User: The target is a Rieske (2Fe-2S) domain-containing protein from Phyllobacteriaceae: MSNNSNWIKALSVTDVPKNDVKRWDYGTKSFAIFRTAEDRCYATDDTCTHEHARMSDGFVMNHTIECPRHAGSFDFRTGEALNPPACINLKTYATKIEDGVIYVDVG

The starting binder is a nanobody: QLQLVESGGGLVQAGGSMRLSCAASGFVSIDMAGWHRQAPGKQRELVAKIGGLRTKYDDSVKGRFTISRDNTKNTVYLQMNSLKVEDTAVYYCAAIVPRGGSGTRYWGQGTQVTVSS

Modelled complex:
């Protein structure tokens, strides 16, 4: 069975502040791209599962992202919903960094 | 045009206390607010946030810092007690203001806090 990856050049690593998140749009979708203090990158849907808010406008603390509208939080590495009102996991996307550029497998 | 203005920073001895203020210009409703800090040569990090009925703190400041807000003044505060030299940083206020149904994050210009031993 072949794996149908679709790696798209998203952002430069330096476009994403450390310990923070930046929005990346591709086609009709928006993505939230996270950069940790260790320069690891992660990607999720930008739309909060609870409302129409953007995860990229939220607050990052350690490995969590908090929805700006309803205070639901998620582990942005796995998409796991961590506390109410968040109860549905956030979709995540594979990432890789090559030559200072973040690629996202949109898939 | 919305602006966030931090005040209250300065020089303080270790063990001392300081209160930072973050005032939003104009009539805006703030959904969430937070205080971030950036020490020299370090990354900006969130230290405290307030939204709805919840507050949350980074482990390094828990029990020492308290975030609060006064909705009548559209102002967010950070009370910092038992200050340590490692708390030295530029402190930035961030707030999320509803515009068009989603939140938009705004930043202040920062206020320096220097803790001397």
């Amino acid at each position: 069975m072949s794996n149908n990856s679709n790696w798209i050049k998203a952002l430069s690593v330096t476009d994403v502040p450390k310990n923070d998140v930046k929005r990346w749009d591709y086609g009709t979708k928006s993505f939230a791209i996270f950069r940790t203090a260790e320069d690891r990158c992660y990607a999720t849907d930008d739309t909060c599962t609870h409302e129409h808010a953007r995860m990229s406008d939220g607050f990052v603390m350690n490995h969590t992202i908090e929805c700006p509208r309803h205070a639901g939080s998620f582990d942005f590495r796995t998409g796991e919903a961590l506390n109410p009102p968040a109860c549905i996991n956030l979709k995540t996307y594979a990432t890789k960094i090559e030559d200072g550029v973040i690629y996202v497998d949109v898939g | 045009q919305l602006q966030l203005v931090e005040s209250g920073g300065g020089l303080v001895q270790a063990g001392g206390s300081m209160r930072l203020s973050c005032a939003a210009s104009g009539f805006v409703s703030i959904d969430m607010a937070g205080w971030h800090r950036q020490a020299p040569g370090k990354q900006r990090e969130l230290v405290a946030k307030i939204g709805g009925l919840r507050t949350k703190y980074d482990d390094s400041v828990k029990g020492r810092f308290t975030i609060s807000r006064d909705n009548t003044k559209n102002t967010v505060y950070l009370q910092m007690n038992s200050l340590k030299v490692e708390d030295t940083a530029v402190y930035y206020c961030a707030a999320i203001v509803p515009r068009g149904g989603s939140g938009t994050r705004y930043w202040g210009q920062g206020t320096q806090v220097t803790v001397s031993s």

How does it sit on the target?

Model: It has no reliably modelled position. All structures and binding effects here are computed rather than measured. Numbering is sequential along each chain, not by an antibody scheme. Each trial mutates the best binder so far, called the reference.

User: Which way does affinity shift with Asp58 to Tyr in CDR2 plus Ile96 to Leu in CDR3?

Model: Neither original residue has assignable contacts. Predicted affinity drops. The variant also lacks a dependable pose, so the cause is unclear.

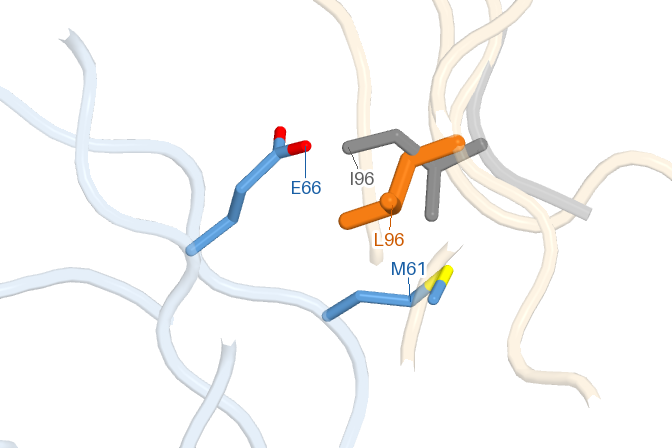
Ile96 to Leu, with the old binder overlaid on the new pose: old side chain gray, new orange, target Met61 and Glu66 blue. Only one of the repeated predictions is pictured each time, with dashes for its possible hydrogen bonds; the text goes by what most predictions agree on, which may be fewer bonds.

User: What does Arg105 to Pro in CDR3 do to affinity?

Model: The arginine's partners are unknown in the starting design. The mutation lowers predicted affinity, with no trustworthy pose to explain why.

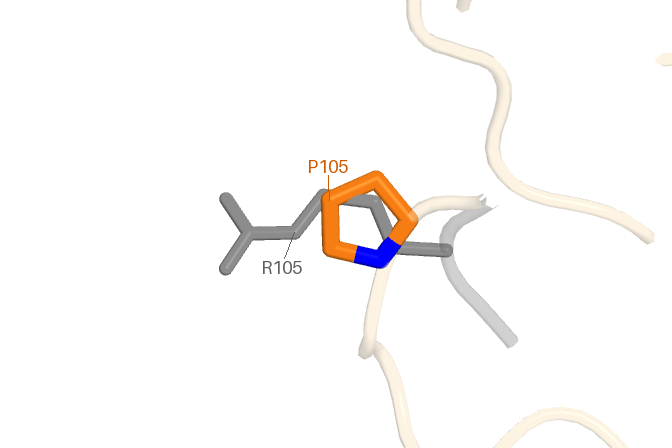
Arg105 to Pro, with the old binder overlaid on the new pose.

User: Imagine changing only Thr104 to Asn in CDR3. How does affinity compare?

Model: The threonine cannot be placed against the target. Predicted affinity is higher, making this the reference. Asn104 rests against target Asp57 and hydrogen-bonds to it, so its amide may help settle the loop.

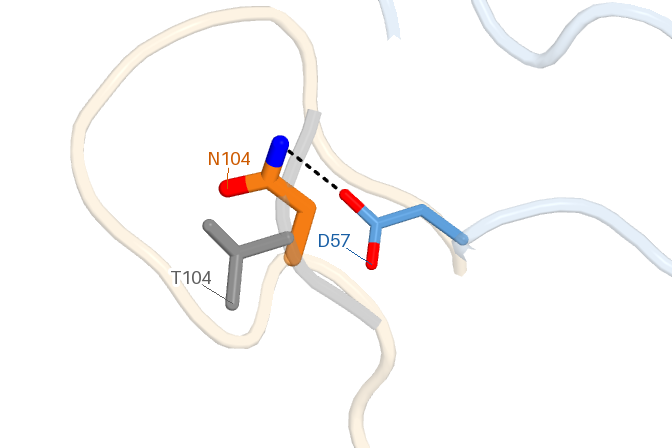
Thr104 to Asn, with target Asp57.

User: Tell me plainly, does Ala94 to Gly in CDR3 help or harm?

Model: Ala94 lies against target Phe59. The mutation greatly harms predicted binding, and the pose becomes uncertain. Losing the methyl group probably removes hydrophobic contact and loosens the loop's base.

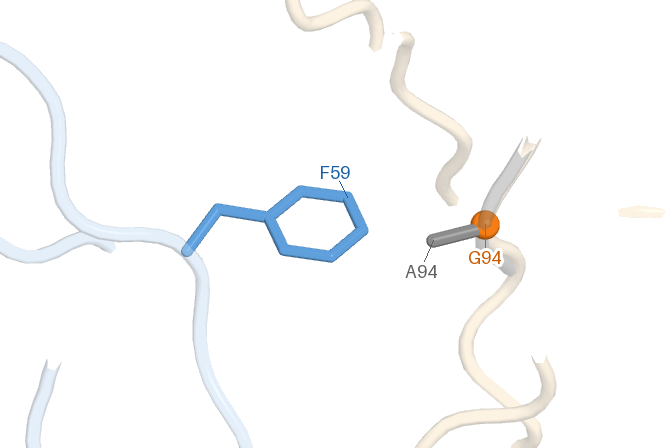
Ala94 to Gly, overlaid on the earlier pose, with target Phe59.

User: Which direction do you predict for Gly103 to Glu in CDR3?

Model: Gly103 grazes target Arg54. Affinity likely drops. No clear pose emerges, though a large charged side chain may fit this loop poorly.

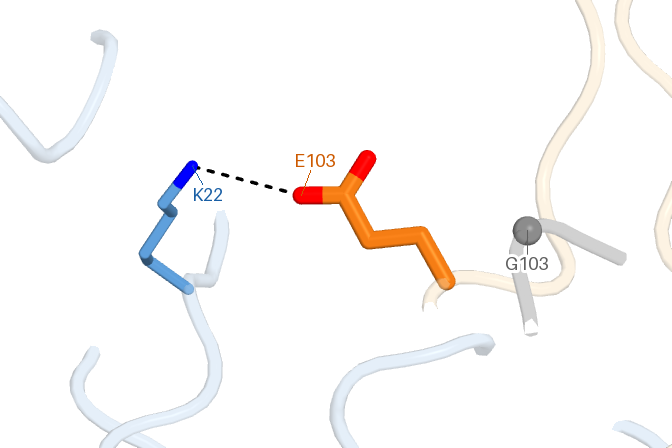
Gly103 to Glu, with target Lys22.

User: What does Ile96 to Leu do alone?

Model: Ile96 nestles against target Gly58, Phe59 and Pro68. Leucine lowers predicted affinity and leaves the pose unresolved. Both are hydrophobic and equal in size, suggesting that branching matters.

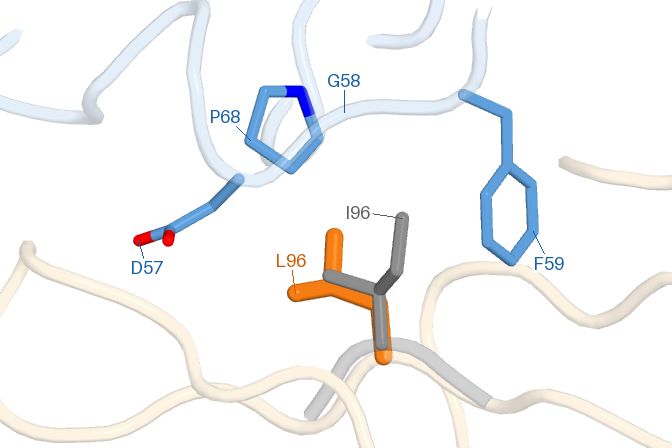
Ile96 to Leu, overlaid on the earlier pose, with target Asp57, Gly58, Phe59 and Pro68.

User: How does a binder with Asp31 to Asn in CDR1 and Arg54 to Ser in CDR2 compare?

Model: Asp31 brushes target Pro68 and Arg69, while binder Arg54 skims target Glu66, Ala71 and Asn83. Predicted affinity is comparable, so the reference stays. Asn31 grazes target Pro68 and Ser54 target Glu66. Such light contacts probably leave little to lose.

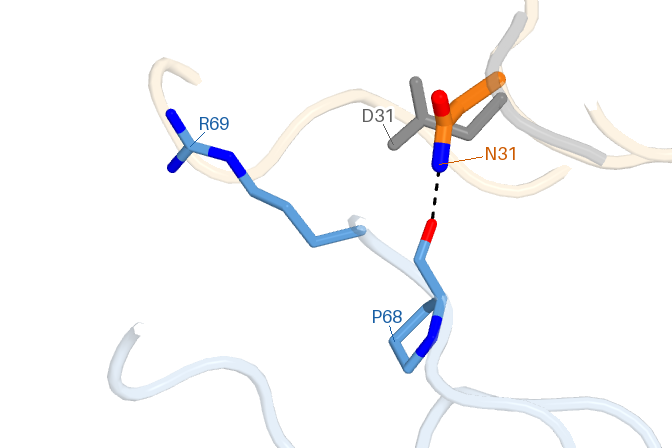
Asp31 to Asn, with target Pro68 and Arg69.

User: Does Arg54 to Leu with Arg105 to Lys help or harm?

Model: Binder Arg54 has those same light contacts. Arg105 forms a salt bridge with target Asp20, hydrogen-bonds to target Gly58's backbone and leans on target Phe59. The pair harms predicted binding, leaving no reliable pose. Lysine keeps the charge but lacks arginine's flat hydrogen-bonding group, though either mutation could be responsible.

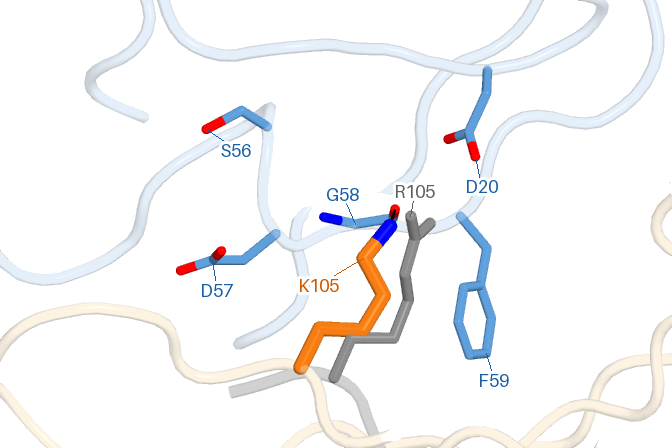
Arg105 to Lys, with target Asp20, Gly58 and Phe59.

User: Which way does Tyr57 to Trp in CDR2 move affinity?

Model: Tyr57 just reaches target Met61. Affinity is likely unchanged, and the reference stands. Tryptophan makes equally faint contact, so its larger ring seems to add little, although binder Leu53 now meets target Ala71.

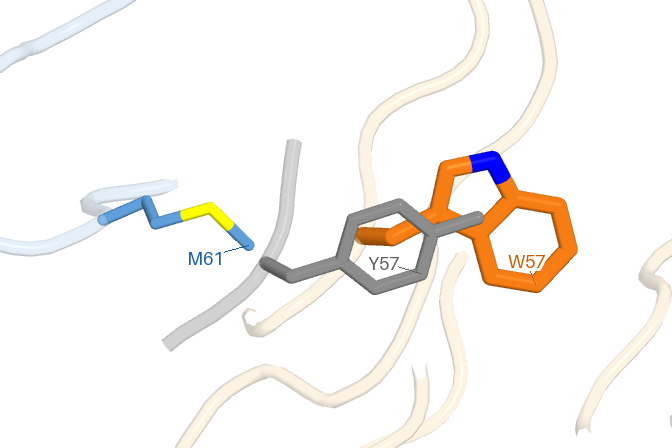
Tyr57 to Trp, with target Met61.

User: What do Lys56 to Gly in CDR2 and Pro98 to Val in CDR3 do?

Model: Lys56 brushes target Met61, and Pro98 target Arg69. Together the mutations raise predicted affinity greatly, and both carry forward. Gly56 remains marginal, while Val98 presses against target Pro68 and Arg69, making a backbone hydrogen bond to the latter.

Binder Arg54 gains a salt bridge with target Glu66 and Gly103 a backbone hydrogen bond to target Asp57, while Ile96 leaves target Pro68. Replacing proline frees a backbone amide and may let the loop fit better, but neither mutation is tested alone.

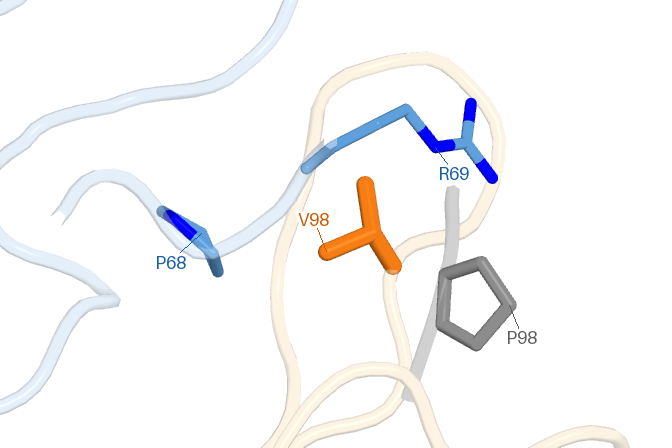
Pro98 to Val, with target Pro68 and Arg69.

User: Suppose the only difference is Ile96 to Met. How does that compare?

Model: Ile96 now sits against target Gly58 and Phe59. Predicted affinity is far lower. Methionine meets target Asp57 instead, binder His36 and Arg105 lose target Phe59, and binder Arg54 loses its salt bridge. The longer, unbranched chain apparently disturbs the surrounding packing.

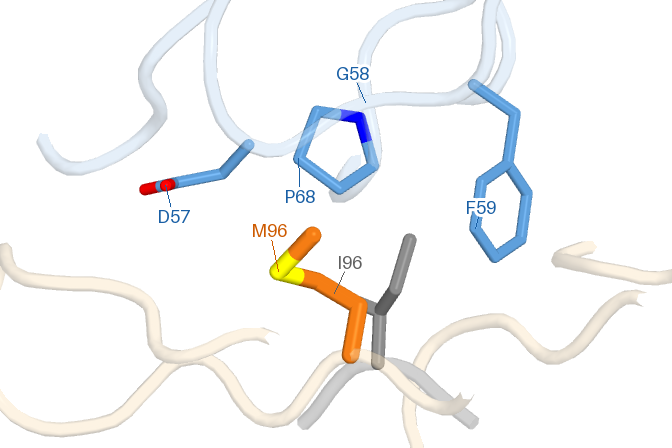
Ile96 to Met, with target Asp57, Gly58, Phe59 and Pro68.

User: Does Arg105 to Asn help or harm?

Model: Arg105 still engages target Asp20, Gly58 and Phe59. The mutation harms predicted binding. Asparagine only grazes target Asp57, presumably lacking the reach and charge for those interactions.

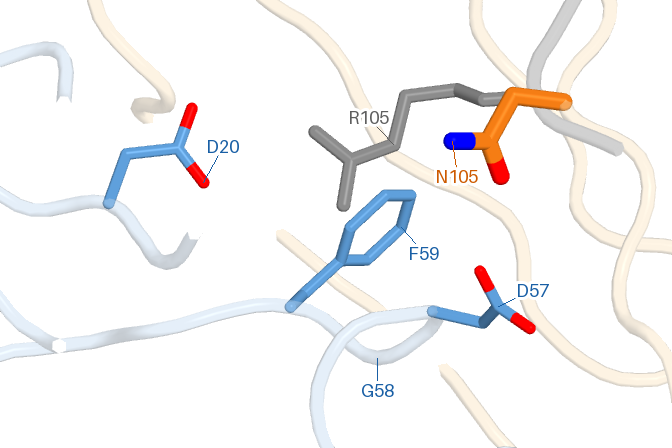
Arg105 to Asn, with target Asp20, Asp57, Gly58 and Phe59.

User: Predict the direction for Arg99 to Glu in CDR3.

Model: Arg99 has no consistent target partner. Affinity is likely unchanged, so the reference stays. Glutamate finds no partner either. Binder Arg54 loses its salt bridge with target Glu66, suggesting that bridge contributes little.

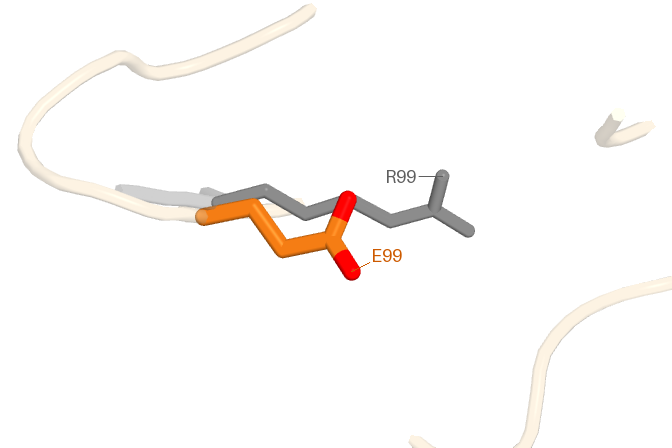
Arg99 to Glu in close-up.

User: What does Gly52 to Arg in CDR2 do?

Model: Gly52 makes no lasting target contact. The mutation raises predicted affinity and joins the reference. Arg52 lies along target Arg69 and hydrogen-bonds to its backbone, despite their like charges. Asp31 gains packing against target Pro68, and Leu53 against target Ala71. Binder Arg54 trades its salt bridge for a hydrogen bond to target Ala71's backbone. The benefit may come from this broader fit.

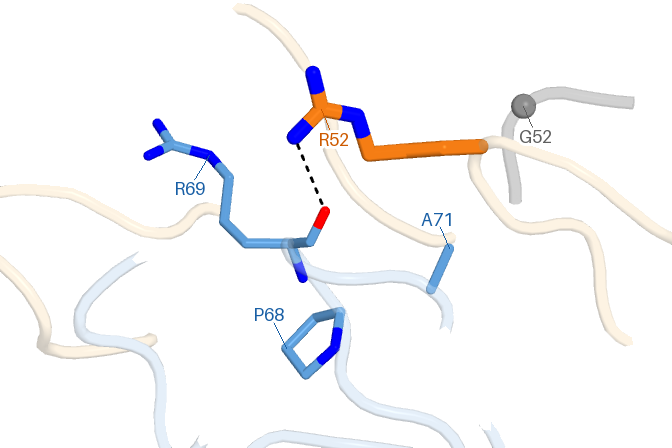
Gly52 to Arg, with target Pro68, Arg69 and Ala71.

User: How does a version with only Asp31 to Gln compare?

Model: Asp31 rests on target Pro68 and forms a salt bridge with target Arg69. Predicted affinity is lower. Glutamine merely brushes both, while Arg52's packing and Val98's hydrogen bond with target Arg69 disappear. The negative charge may hold that arginine in place.

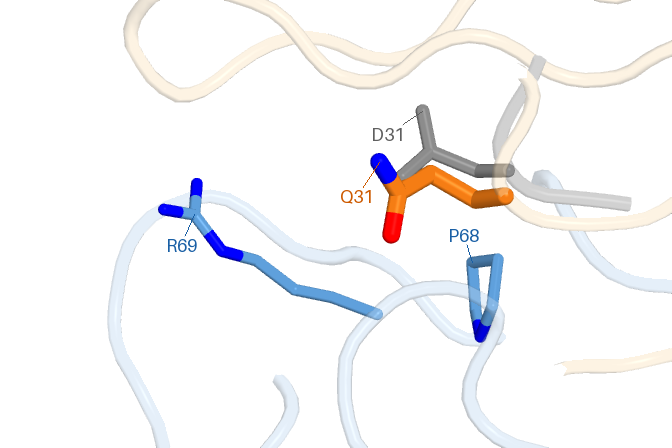
Asp31 to Gln, with target Pro68 and Arg69.

User: Does Met32 to Ile in CDR1, together with Arg52 to Glu, help or harm?

Model: Met32 contacts target Phe59, Glu66 and Pro68, and Arg52 holds target Arg69. The pair severely harms predicted binding. Ile32 loses target Glu66, and Glu52 only skims target Arg69 and His70. Asp31 also loses packing against target Pro68, and Ile96 against target Asp57. Lost packing may outweigh any charge attraction, but the mutations' effects cannot be separated.

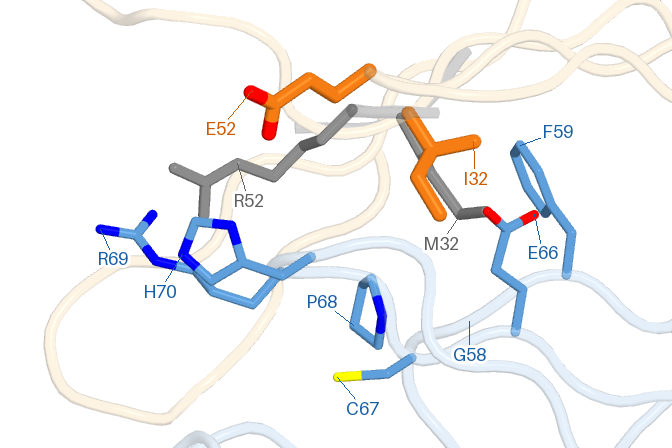
Met32 to Ile and Arg52 to Glu, with target Phe59, Glu66, Pro68, Arg69 and His70.

User: Which way does Arg52 to Gln shift affinity?

Model: Arg52 has its packing and hydrogen bond with target Arg69. Affinity likely holds steady, and arginine stays. Glutamine lightly touches target Glu66, Pro68, Arg69 and Ala71, so arginine's charge and particular contacts seem dispensable.

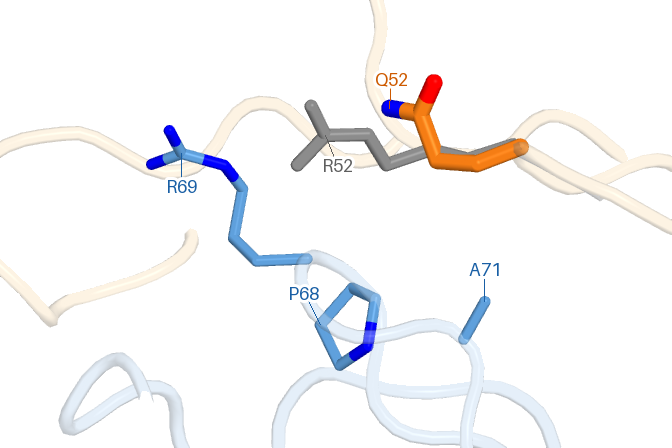
Arg52 to Gln, with target Pro68, Arg69 and Ala71.

User: What do Arg52 to Phe and Gly56 to Lys do?

Model: Arg52 engages target Arg69, and Gly56 grazes target Met61. The pair lowers predicted affinity. Phe52 only brushes target Arg69, and Lys56 target Met61 and Asn83. Asp31 loses packing against target Pro68, and Lys49 against target Met61. Either new side chain could be unsettling its neighbors.

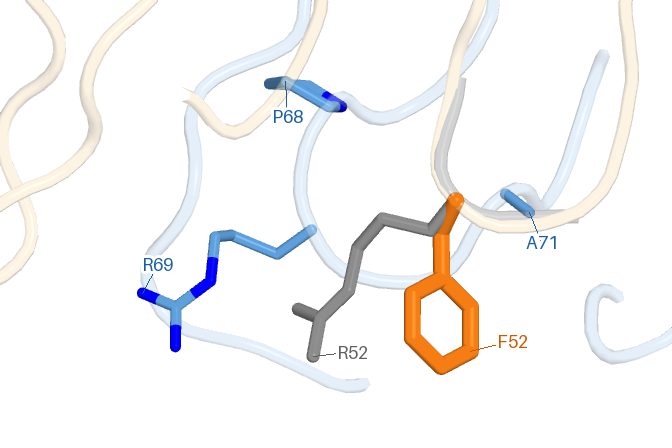
Arg52 to Phe, with target Pro68, Arg69 and Ala71.

User: Imagine Arg54 to Leu alone. How does it compare?

Model: Binder Arg54 hydrogen-bonds to the backbones of target Ala71 and Pro84 and rests on target Asn83. Predicted affinity is lower. Leucine lies against target Glu66 instead, while Asp31 loses packing against target Pro68, and Ile96 against target Asp57. Its side chain cannot form hydrogen bonds, which plausibly explains the drop.

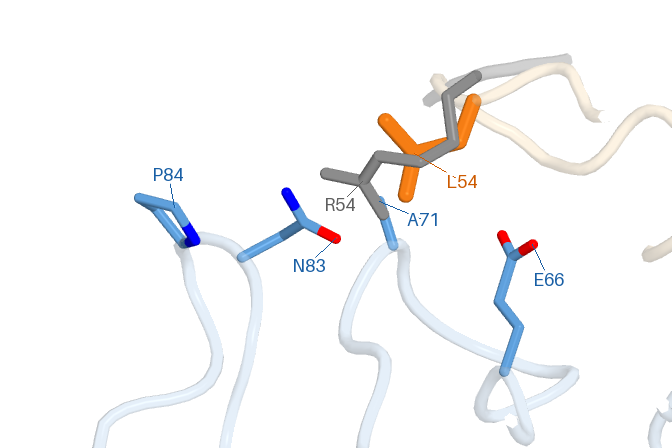
Arg54 to Leu, with target Glu66, Ala71, Asn83 and Pro84.

User: Which design ranks best, and what does this target want?

Model: The best combines Gly52 to Arg, Lys56 to Gly, Pro98 to Val and Thr104 to Asn: QLQLVESGGGLVQAGGSMRLSCAASGFVSIDMAGWHRQAPGKQRELVAKIGRLRTGYDDSVKGRFTISRDNTKNTVYLQMNSLKVEDTAVYYCAAIVVRGGSGNRYWGQGTQVTVSS

Its predicted binding is far better than the start's, with moderate confidence in the modelled interface.

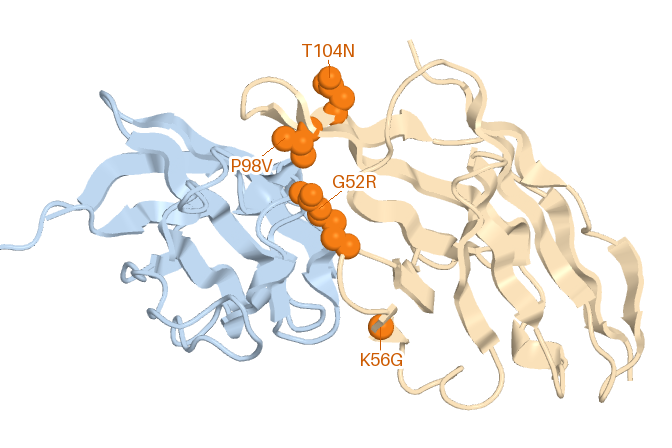
The final complex, with the target pale blue, the binder pale orange and side chains differing from the start as orange spheres.

The predictions favor close packing around target Phe59 by binder Met32, His36, Leu46, Lys49, Ala94 and Ile96, particularly alanine's methyl group and isoleucine's branched shape. Binder Arg105 joins that patch while pairing with target Asp20, and Lys49 pairs with target Glu66.

Around target Pro68 and Arg69, they favor a binder with acidic Asp31, arginine or glutamine at 52, and Val98, tested only alongside Gly56. Binder Arg54 supplies hydrogen bonds to the nearby target backbone. Near target Asp57, they favor Gly103 and Asn104, although the asparagine's own contact is not evident in the final model.

They argue against glycine at binder position 94, leucine or methionine at 96, glutamate at 103, proline or asparagine at 105, glutamine at 31 and leucine at 54. The mutations tried at the peripheral positions 57 and 99 make little predicted difference.